# Shaping a nanobody against a DUF4224 protein

The target is a DUF4224 domain-containing protein from Paraburkholderia, and the sequence used here may be one domain of it. Its binding site is largely helical, with adjoining loops that offer exposed backbone for hydrogen bonding. The binder is a nanobody (VHH) of 125 residues.

Target sequence: MTYKLLSPEDLLSITGAKRYSLQAKWFEENFRIKVVCRADGSIVLTQEVFEALLAKRLGLAPKATTPSEVERPLLRSERLRRLEER

Starting nanobody: EVQLLESGGGLVQPGGSLRLSCAASGFTFSSYYMSWVRQAPGKGPEWVSGIDDDSGQRYYARSVKGRFTISRDNSKNTLYLQMNSLRAEDTAVYYCARFDSGGLSSPGPNSRPYRGQGTLVTVSS

Structure prediction before any mutation:
């Protein structure tokens, strides 16, 4: 299974910041997560994870599951979020 | 208190154009990086475009670059999205979004992001 990583151009566009530390800070402040970074400080984040972060923080429905995604166990955070939505 | 109200959505044919507006209130609009986020039926939300507080930089997702133009009028507390050359895959509810990164990165009492109710854009022949 191959995840599409956000490119440096994508990260600049999303965060509005050129510096890696400011990009990481933008994700940490807006999504309350610690992003994974490479040795040079650049962010490792997939498009799919970013879309899940948007859904959680903006209170939007997550993407509809595909058969392969339905086969994985739900993350605890996904389950708790569903309970909070009632 | 914080309110974002999107408008301008509707039904349009492929190749057509629409202009979305977002009226902001309850916060210092001119201090925030603002974004458009869209969600098509059955899909996750997609970040579409962003704009600096003074319109110095404008950013676009690769899927819309060259077709969409973000702008703002800070004197009217309004964010805009001009959408040209619309395609069926642009069909979605479009949300105006403020992320909690205004000036200071502190997670203070109003730290949550905000979005409006959304405006529906349907691109169909």
């Amino acid at each position: 299974m191959t995840y599409k990583l956000l490119s440096p151009e994508d990260l600049l566009s999303i965060t509005g910041a050129k510096r890696y530390s400011l990009q990481a800070k933008w994700f940490e402040e807006n999504f309350r997560i610690k992003v994974v970074c490479r040795a040079d400080g650049s962010i490792v984040l997939t498009q799919e994870v970013f879309e899940a972060l948007l859904a959680k923080r903006l209170g939007l429905a997550p993407k509809a599951t595909t058969p392969s995604e339905v086969e994985r166990p739900l993350l605890r955070s996904e389950r708790l979020r569903r309970l909070e939505e009632r | 208190e914080v309110q974002l109200l999107e408008s301008g959505g509707g039904l349009v044919q492929p190749g057509g154009s629409l202009r979305l507006s977002c009226a902001a209130s309850g916060f210092t609009f001119s201090s925030y990086y603002m974004s458009w986020v869209r969600q098509a039926p059955g899909k996750g939300p997609e970040w579409v475009s962003g704009i600096d507080d003074d319109s110095g930089q404008r950013y676009y997702a690769r899927s819309v670059k060259g077709r969409f133009t973000i702008s703002r009028d800070n004197s009217k507390n309004t964010l805009y999205l001009q959408m040209n050359s619309l395609r069926a895959e642009d069909t979605a509810v479009y949300y105006c979004a403020r992320f909690d990164s205004g000036g200071l990165s502190s997670p203070g009492p109003n730290s949550r992001p905000y979005r409006g109710q959304g405006t529906l854009v349907t691109v169909s022949s």

Residues are numbered sequentially along each chain, not by an antibody scheme. All structures and binding changes described here come from computation, not laboratory measurement.

The nanobody's framework supplies much of the starting interface. Its Trp47 rests on target Ser13, Ile14 and Phe50, while its Val37, Pro45, Tyr95 and Arg115 cover a nonpolar patch around target Leu54, Leu58 and Leu60. Among the binding loops, Tyr33 of CDR1 hydrogen-bonds to the backbone of target Ser13 and Ile14, Tyr59 of CDR2 meets target Ser13 and Gly16, and CDR3 lies against the target helices bearing Trp26 and Arg57.

Each step mutates the best design so far, called the parent, and is compared with it.

## Step 1: F99Y

The predicted effect of F99Y, in CDR3, is unfavorable for binding. Phe99 lies against target Trp26, Asn30, Phe31, Leu54 and Leu58. With tyrosine, the pose shifts and only the first two contacts remain. The added hydroxyl probably fits poorly in these largely nonpolar surroundings.

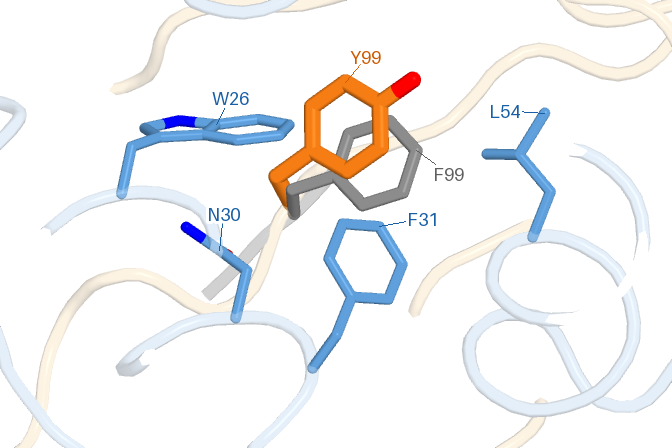
F99Y with target Trp26, Asn30, Phe31 and Leu54, showing the old side chain in gray, the new one in orange and target residues in blue. Dashes in these pictures mark polar contacts in a single prediction; the text counts only contacts that most of the models share.

## Step 2: P113D and Y114I

With P113D and Y114I in CDR3, binding is expected to decrease sharply relative to the parent. Pro113 originally rests on target Arg57, and Tyr114 grazes target Leu58. The variant cannot be placed reliably on the target, so its contacts are unknown, and neither mutation can be blamed alone.

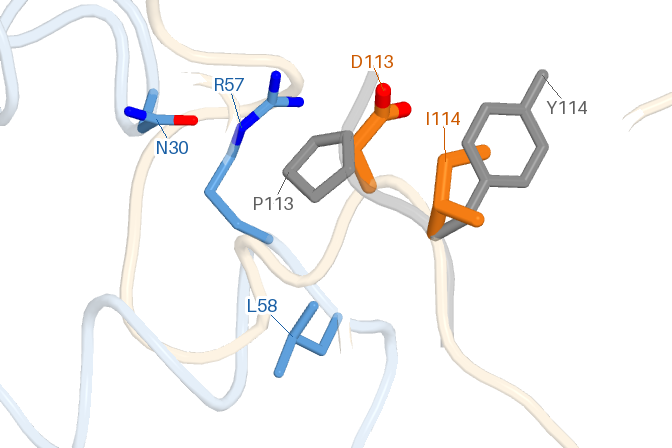
P113D and Y114I overlaid on the parent's pose, with target Asn30, Arg57 and Leu58.

## Step 3: S111W

The CDR3 mutant S111W is predicted to be strongly affinity-reducing. Ser111 only brushes target Arg32 and Arg57, and the tryptophan variant yields no dependable bound arrangement. The large indole may crowd the interface edge or distort the loop.

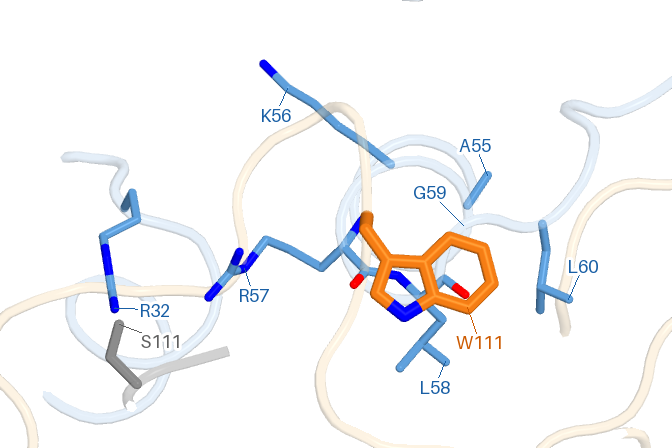
S111W overlaid on the parent's pose, with target Arg32 and Ala55 through Leu60.

## Step 4: D100R

Once D100R is made in CDR3, the nanobody is predicted to grip the target more tightly than the parent does. Asp100 has a backbone hydrogen bond to target Asn30. Arg100 keeps it, adds another to target Trp26, and lies against target Glu29 in a salt bridge. Replacing a negative charge with a positive one beside a glutamate plausibly explains the gain.

Elsewhere, binder Tyr33 gains packing against target Ile14, and binder Gly102 forms a backbone hydrogen bond with target Thr15, while binder Phe99 loses target Leu54. D100R is carried forward.

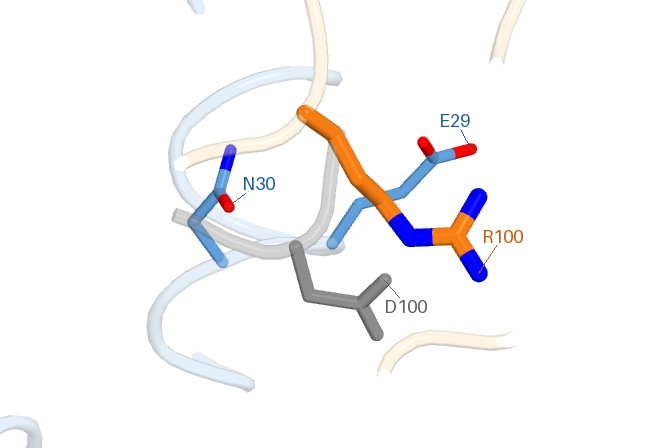
D100R with target Glu29 and Asn30.

## Step 5: Q57D

For Q57D, in CDR2, the computed effect on binding is favorable. Neither glutamine nor aspartate holds a lasting contact with the target here, so the contacts do not explain the gain. Q57D joins D100R in the parent.

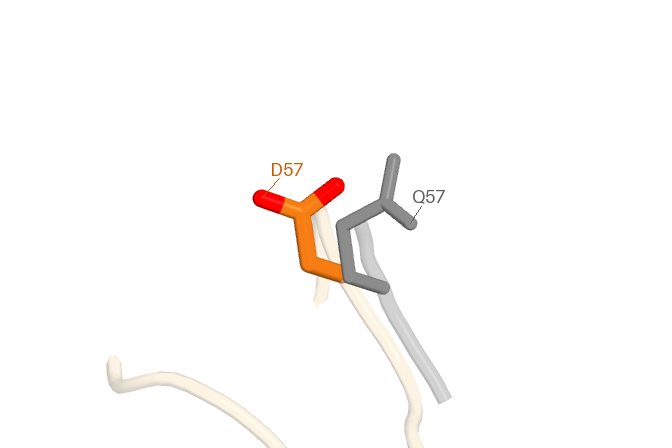
Q57D, with no target residue close enough to be drawn.

## Step 6: R100Q

In the R100Q variant, binding is expected to fall below the parent's. The backbone hydrogen bonds to target Trp26 and Asn30 survive, although binder Tyr33 loses its packing against that tryptophan. Arginine now outranks both an acidic and a neutral residue. This suggests that positive charge near target Glu29 helps, even though the salt bridge is not evident in every arginine-bearing model.

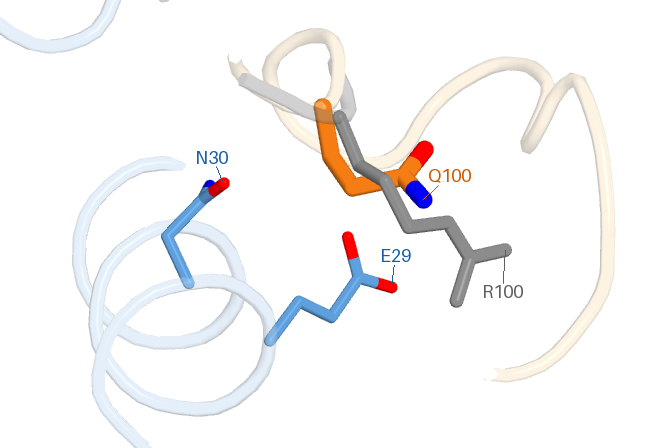
R100Q with target Glu29 and Asn30.

## Step 7: R98S

The prediction classes R98S, in CDR3, as roughly affinity-neutral. Neither side chain engages the target steadily, which fits the result. Compare position 100: the value of an arginine seems to depend on what it faces. The parent keeps Arg98.

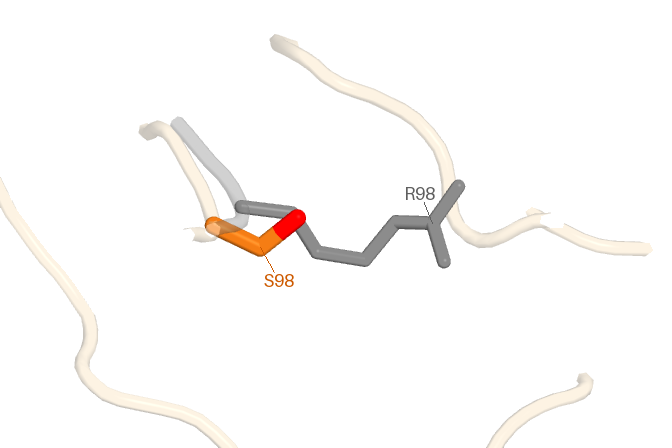
R98S, with no target residue near enough to appear.

## Step 8: F99L

With F99L made, the modelled grip is far looser than the parent's. Leucine still reaches target Trp26 and Asn30 but loses target Phe31. Nonpolar character alone appears insufficient, and a flat ring probably spans the two target aromatics better than a branched chain.

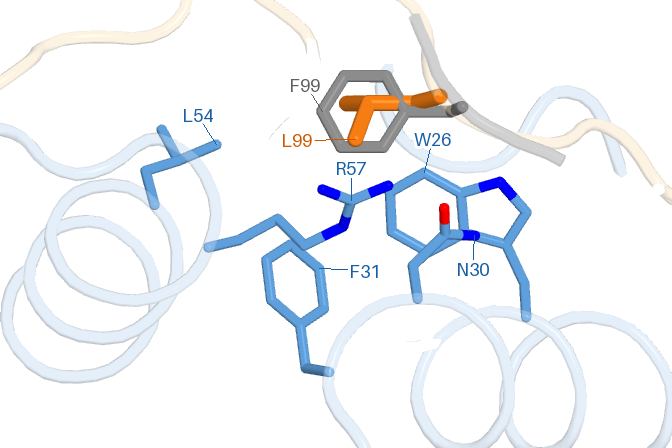
F99L with target Trp26, Asn30, Phe31, Leu54 and Arg57.

## Step 9: Y114Q

The predicted effect of Y114Q is strongly unfavorable for binding. Tyr114 only skims target Leu58, and glutamine makes no lasting contact. The pose moves, with binder Phe99 gaining target Leu54 and binder Tyr33 losing target Trp26. So large a penalty for so light a contact suggests that the tyrosine helps hold CDR3 in shape.

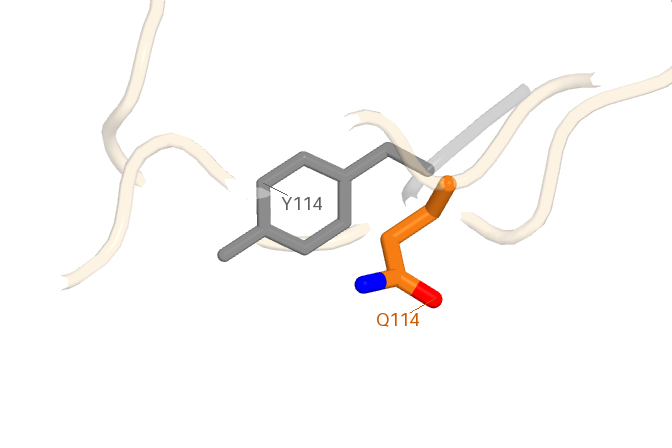
Y114Q, with no target residue within drawing range.

## Step 10: Y33V and G102K

When Y33V in CDR1 and G102K in CDR3 are combined, binding is expected to stay about level with the parent. Valine gives up the tyrosine's hydrogen bond to the target Ser13 backbone and its packing against target Trp26. Meanwhile, Lys102 settles against target Gly16 and Ala17, whereas glycine only grazes target Trp26. A loss and a gain may cancel, but this step cannot separate them. Neither mutation is kept.

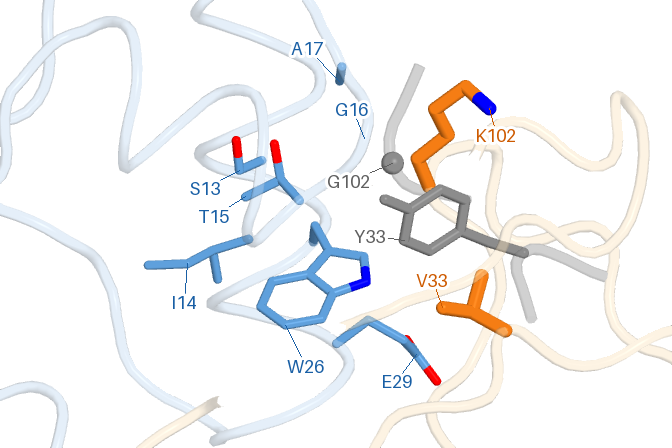
Y33V and G102K with target Ser13 through Ala17, Trp26 and Glu29.

## Step 11: A97M

A97M, at the base of CDR3, is computed to be affinity-reducing. Alanine scarcely reaches target Leu58, while methionine presses against both it and target Arg57. The pose shifts: binder Pro45 and Tyr95 trade target Leu60 for Leu58, and binder Gln39 loses its hydrogen bond to the target Ala61 backbone. The extra local packing seems to come at the expense of the framework's fit.

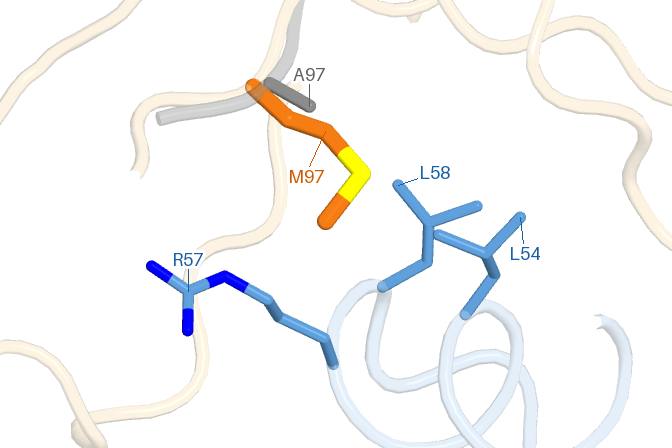
A97M with target Leu54, Arg57 and Leu58.

## Step 12: F99Y

Once F99Y is made in the current parent, the nanobody is predicted to hold the target far more loosely. Phe99 contacts target Trp26, Asn30 and Phe31, whereas the tyrosine variant has no trustworthy placement. As in step 1, the hydroxyl appears poorly tolerated, even with D100R and Q57D present.

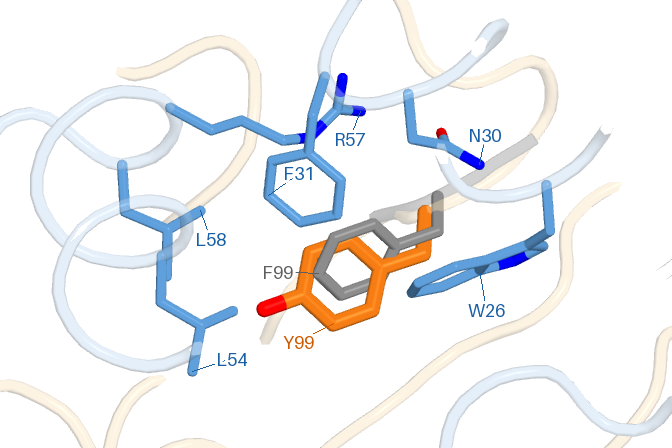
F99Y overlaid on the parent's pose, with target residues including Trp26, Asn30 and Phe31.

## Step 13: D52Q and N110D

Together, D52Q in CDR2 and N110D in CDR3 have a favorable predicted effect on binding. Asp52 has no steady partner on the target, but Gln52 lies against target Gly16 and hydrogen-bonds to its backbone. Binder Tyr33 also gains contact with that glycine. Position 110 makes no lasting contact before or after.

Glutamine is longer than aspartate and can donate a hydrogen bond, which suits exposed loop backbone. Still, neither mutation is tested alone, so the credit belongs to the pair. Both are carried forward.

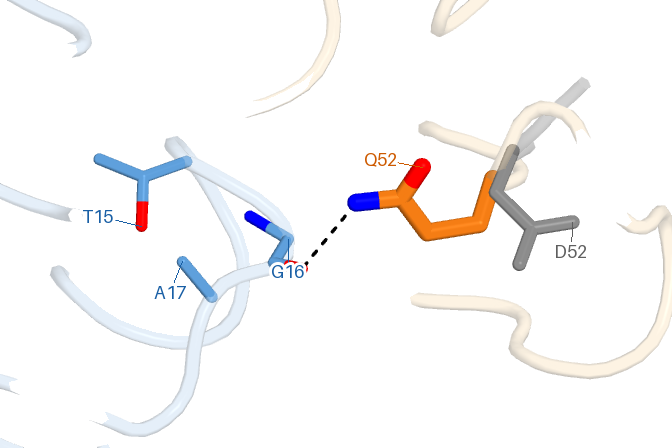
D52Q with target Thr15, Gly16 and Ala17.

## Step 14: P113A and Y114F

With P113A and Y114F, binding is expected to decrease relative to the new parent. Pro113 sits against target Asn30 and Arg57, which alanine only brushes. Phe114 retains a light touch on target Leu58, and binder Val37 gains contact with that leucine. Losing proline's packing or rigidity could explain the drop, but the missing tyrosine hydroxyl may also matter.

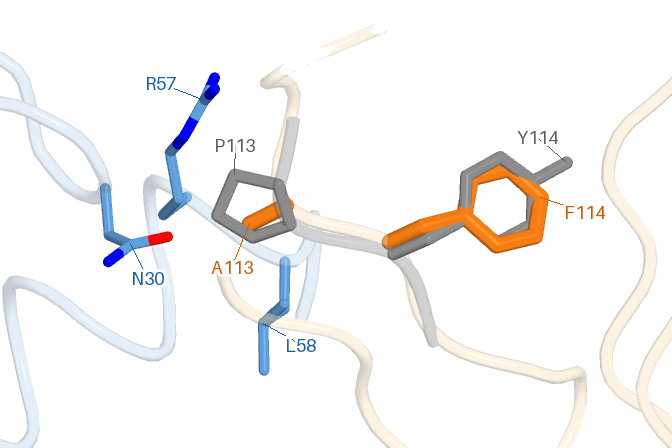
P113A and Y114F with target Asn30, Arg57 and Leu58.

## Step 15: Y33A

The prediction classes Y33A as affinity-reducing. In this parent, Tyr33 hydrogen-bonds to the target Ser13 backbone and covers target Ile14, Thr15, Gly16 and Trp26. Alanine keeps none of this, and binder Gln52 also loses its packing against target Gly16. Unlike step 10, this variant has no second mutation that might offset the missing ring.

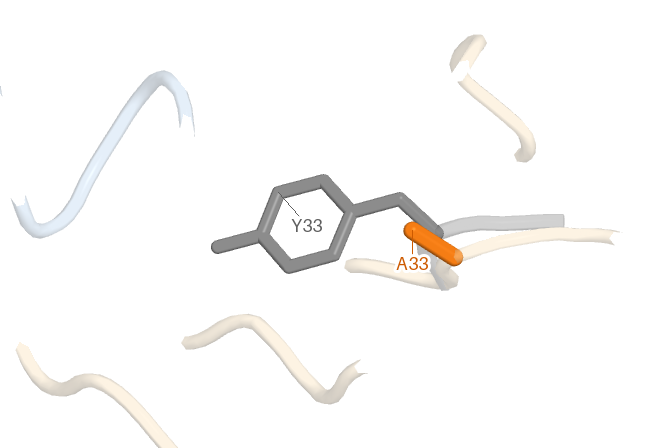
Y33A, with no target residue close enough to be shown.

## Step 16: G102L and P113Q

Once G102L and P113Q are made, the predicted grip is looser than the parent's. Leu102 replaces glycine's glancing contacts with packing against target Leu22, Lys25 and Trp26, while Gln113 loses proline's hold on target Asn30 and Arg57.

The changes spread. Binder Val37 and Ala97 gain target Leu58, and binder Arg98 gains a backbone hydrogen bond to target Arg57. However, binder Tyr33 and Gln52 stop packing against target Gly16, as does binder Arg100 against target Glu29. The losses apparently outweigh the gains, though each mutation's share is unknown.

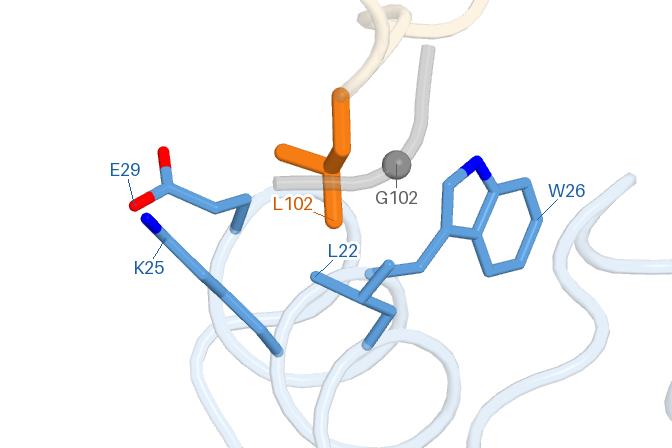
G102L with target Leu22, Lys25, Trp26 and Glu29.

## Step 17: P113I

The computed effect of P113I is strongly unfavorable for binding. Isoleucine meets target Asn30 and Arg57 just as proline does, and binder Val37 gains target Leu58, so the contacts do not account for the drop. Proline's ring restricts the backbone and may set a loop shape that other residues fail to maintain.

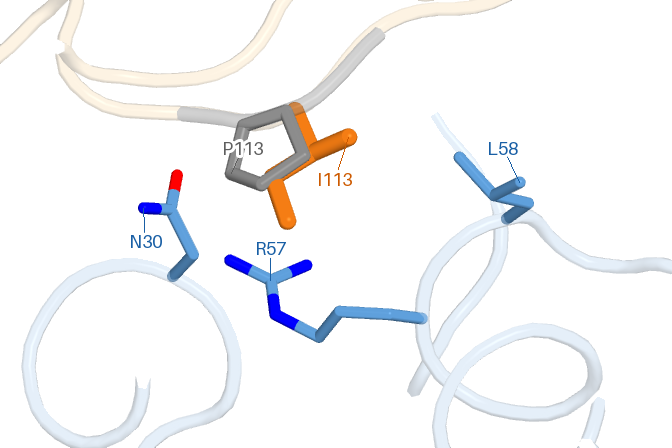
P113I with target Asn30, Arg57 and Leu58.

## Step 18: F99L and R112K

With F99L and R112K in CDR3, binding is expected to fall far below the parent's. Leu99 keeps target Trp26 but loses Asn30 and Phe31, and Lys112 lacks the arginine's faint contact with target Arg57. Binder Tyr33 also loses its packing against target Ile14, Thr15 and Trp26. Step 8 suggests that F99L could be enough to cause this, leaving the effect of R112K unresolved.

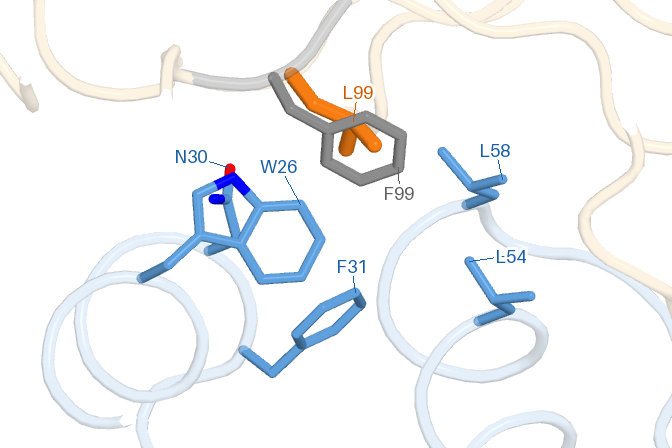
F99L with target Trp26, Asn30, Phe31, Leu54 and Leu58.

## The resulting design and what the target wants

The best design is the one from step 13, carrying D52Q, Q57D, D100R and N110D. It is predicted to bind far better than the starting nanobody, and its interface is modelled with confidence.

Final nanobody: EVQLLESGGGLVQPGGSLRLSCAASGFTFSSYYMSWVRQAPGKGPEWVSGIQDDSGDRYYARSVKGRFTISRDNSKNTLYLQMNSLRAEDTAVYYCARFRSGGLSSPGPDSRPYRGQGTLVTVSS

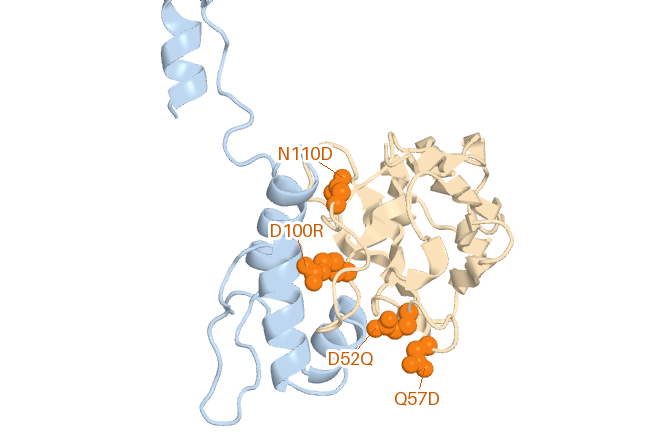
The final complex, with the target in pale blue, the nanobody in pale orange and the side chains changed by D52Q, Q57D, D100R and N110D as orange spheres.

In CDR3, the predictions favor phenylalanine at 99, against target Trp26, Asn30 and Phe31, and arginine at 100, beside target Glu29. They also favor keeping binder Pro113 and Tyr114, probably for loop shape as much as for contact. Along target Ser13 to Gly16, they favor binder Tyr33, which combines packing with a hydrogen bond to the backbone. Binder Gln52 does likewise, but is supported only together with Asp110, while binder Asp57 helps without a visible contact.

The framework completes the modelled interface, although no step tests it. Its Pro45, Trp47, Tyr95 and Arg115 cover nonpolar surface, its Gln39, Gly42 and Arg115 hydrogen-bond to target backbone, and its Arg62 pairs with target Asp10.

The predictions argue against tyrosine or leucine at binder position 99, methionine at 97, tryptophan at 111, glutamine at 114, replacing Pro113, and trimming Tyr33 without compensation. Overall, they favor polar side chains matched to nearby target charge and backbone, added around aromatic contacts that are left intact.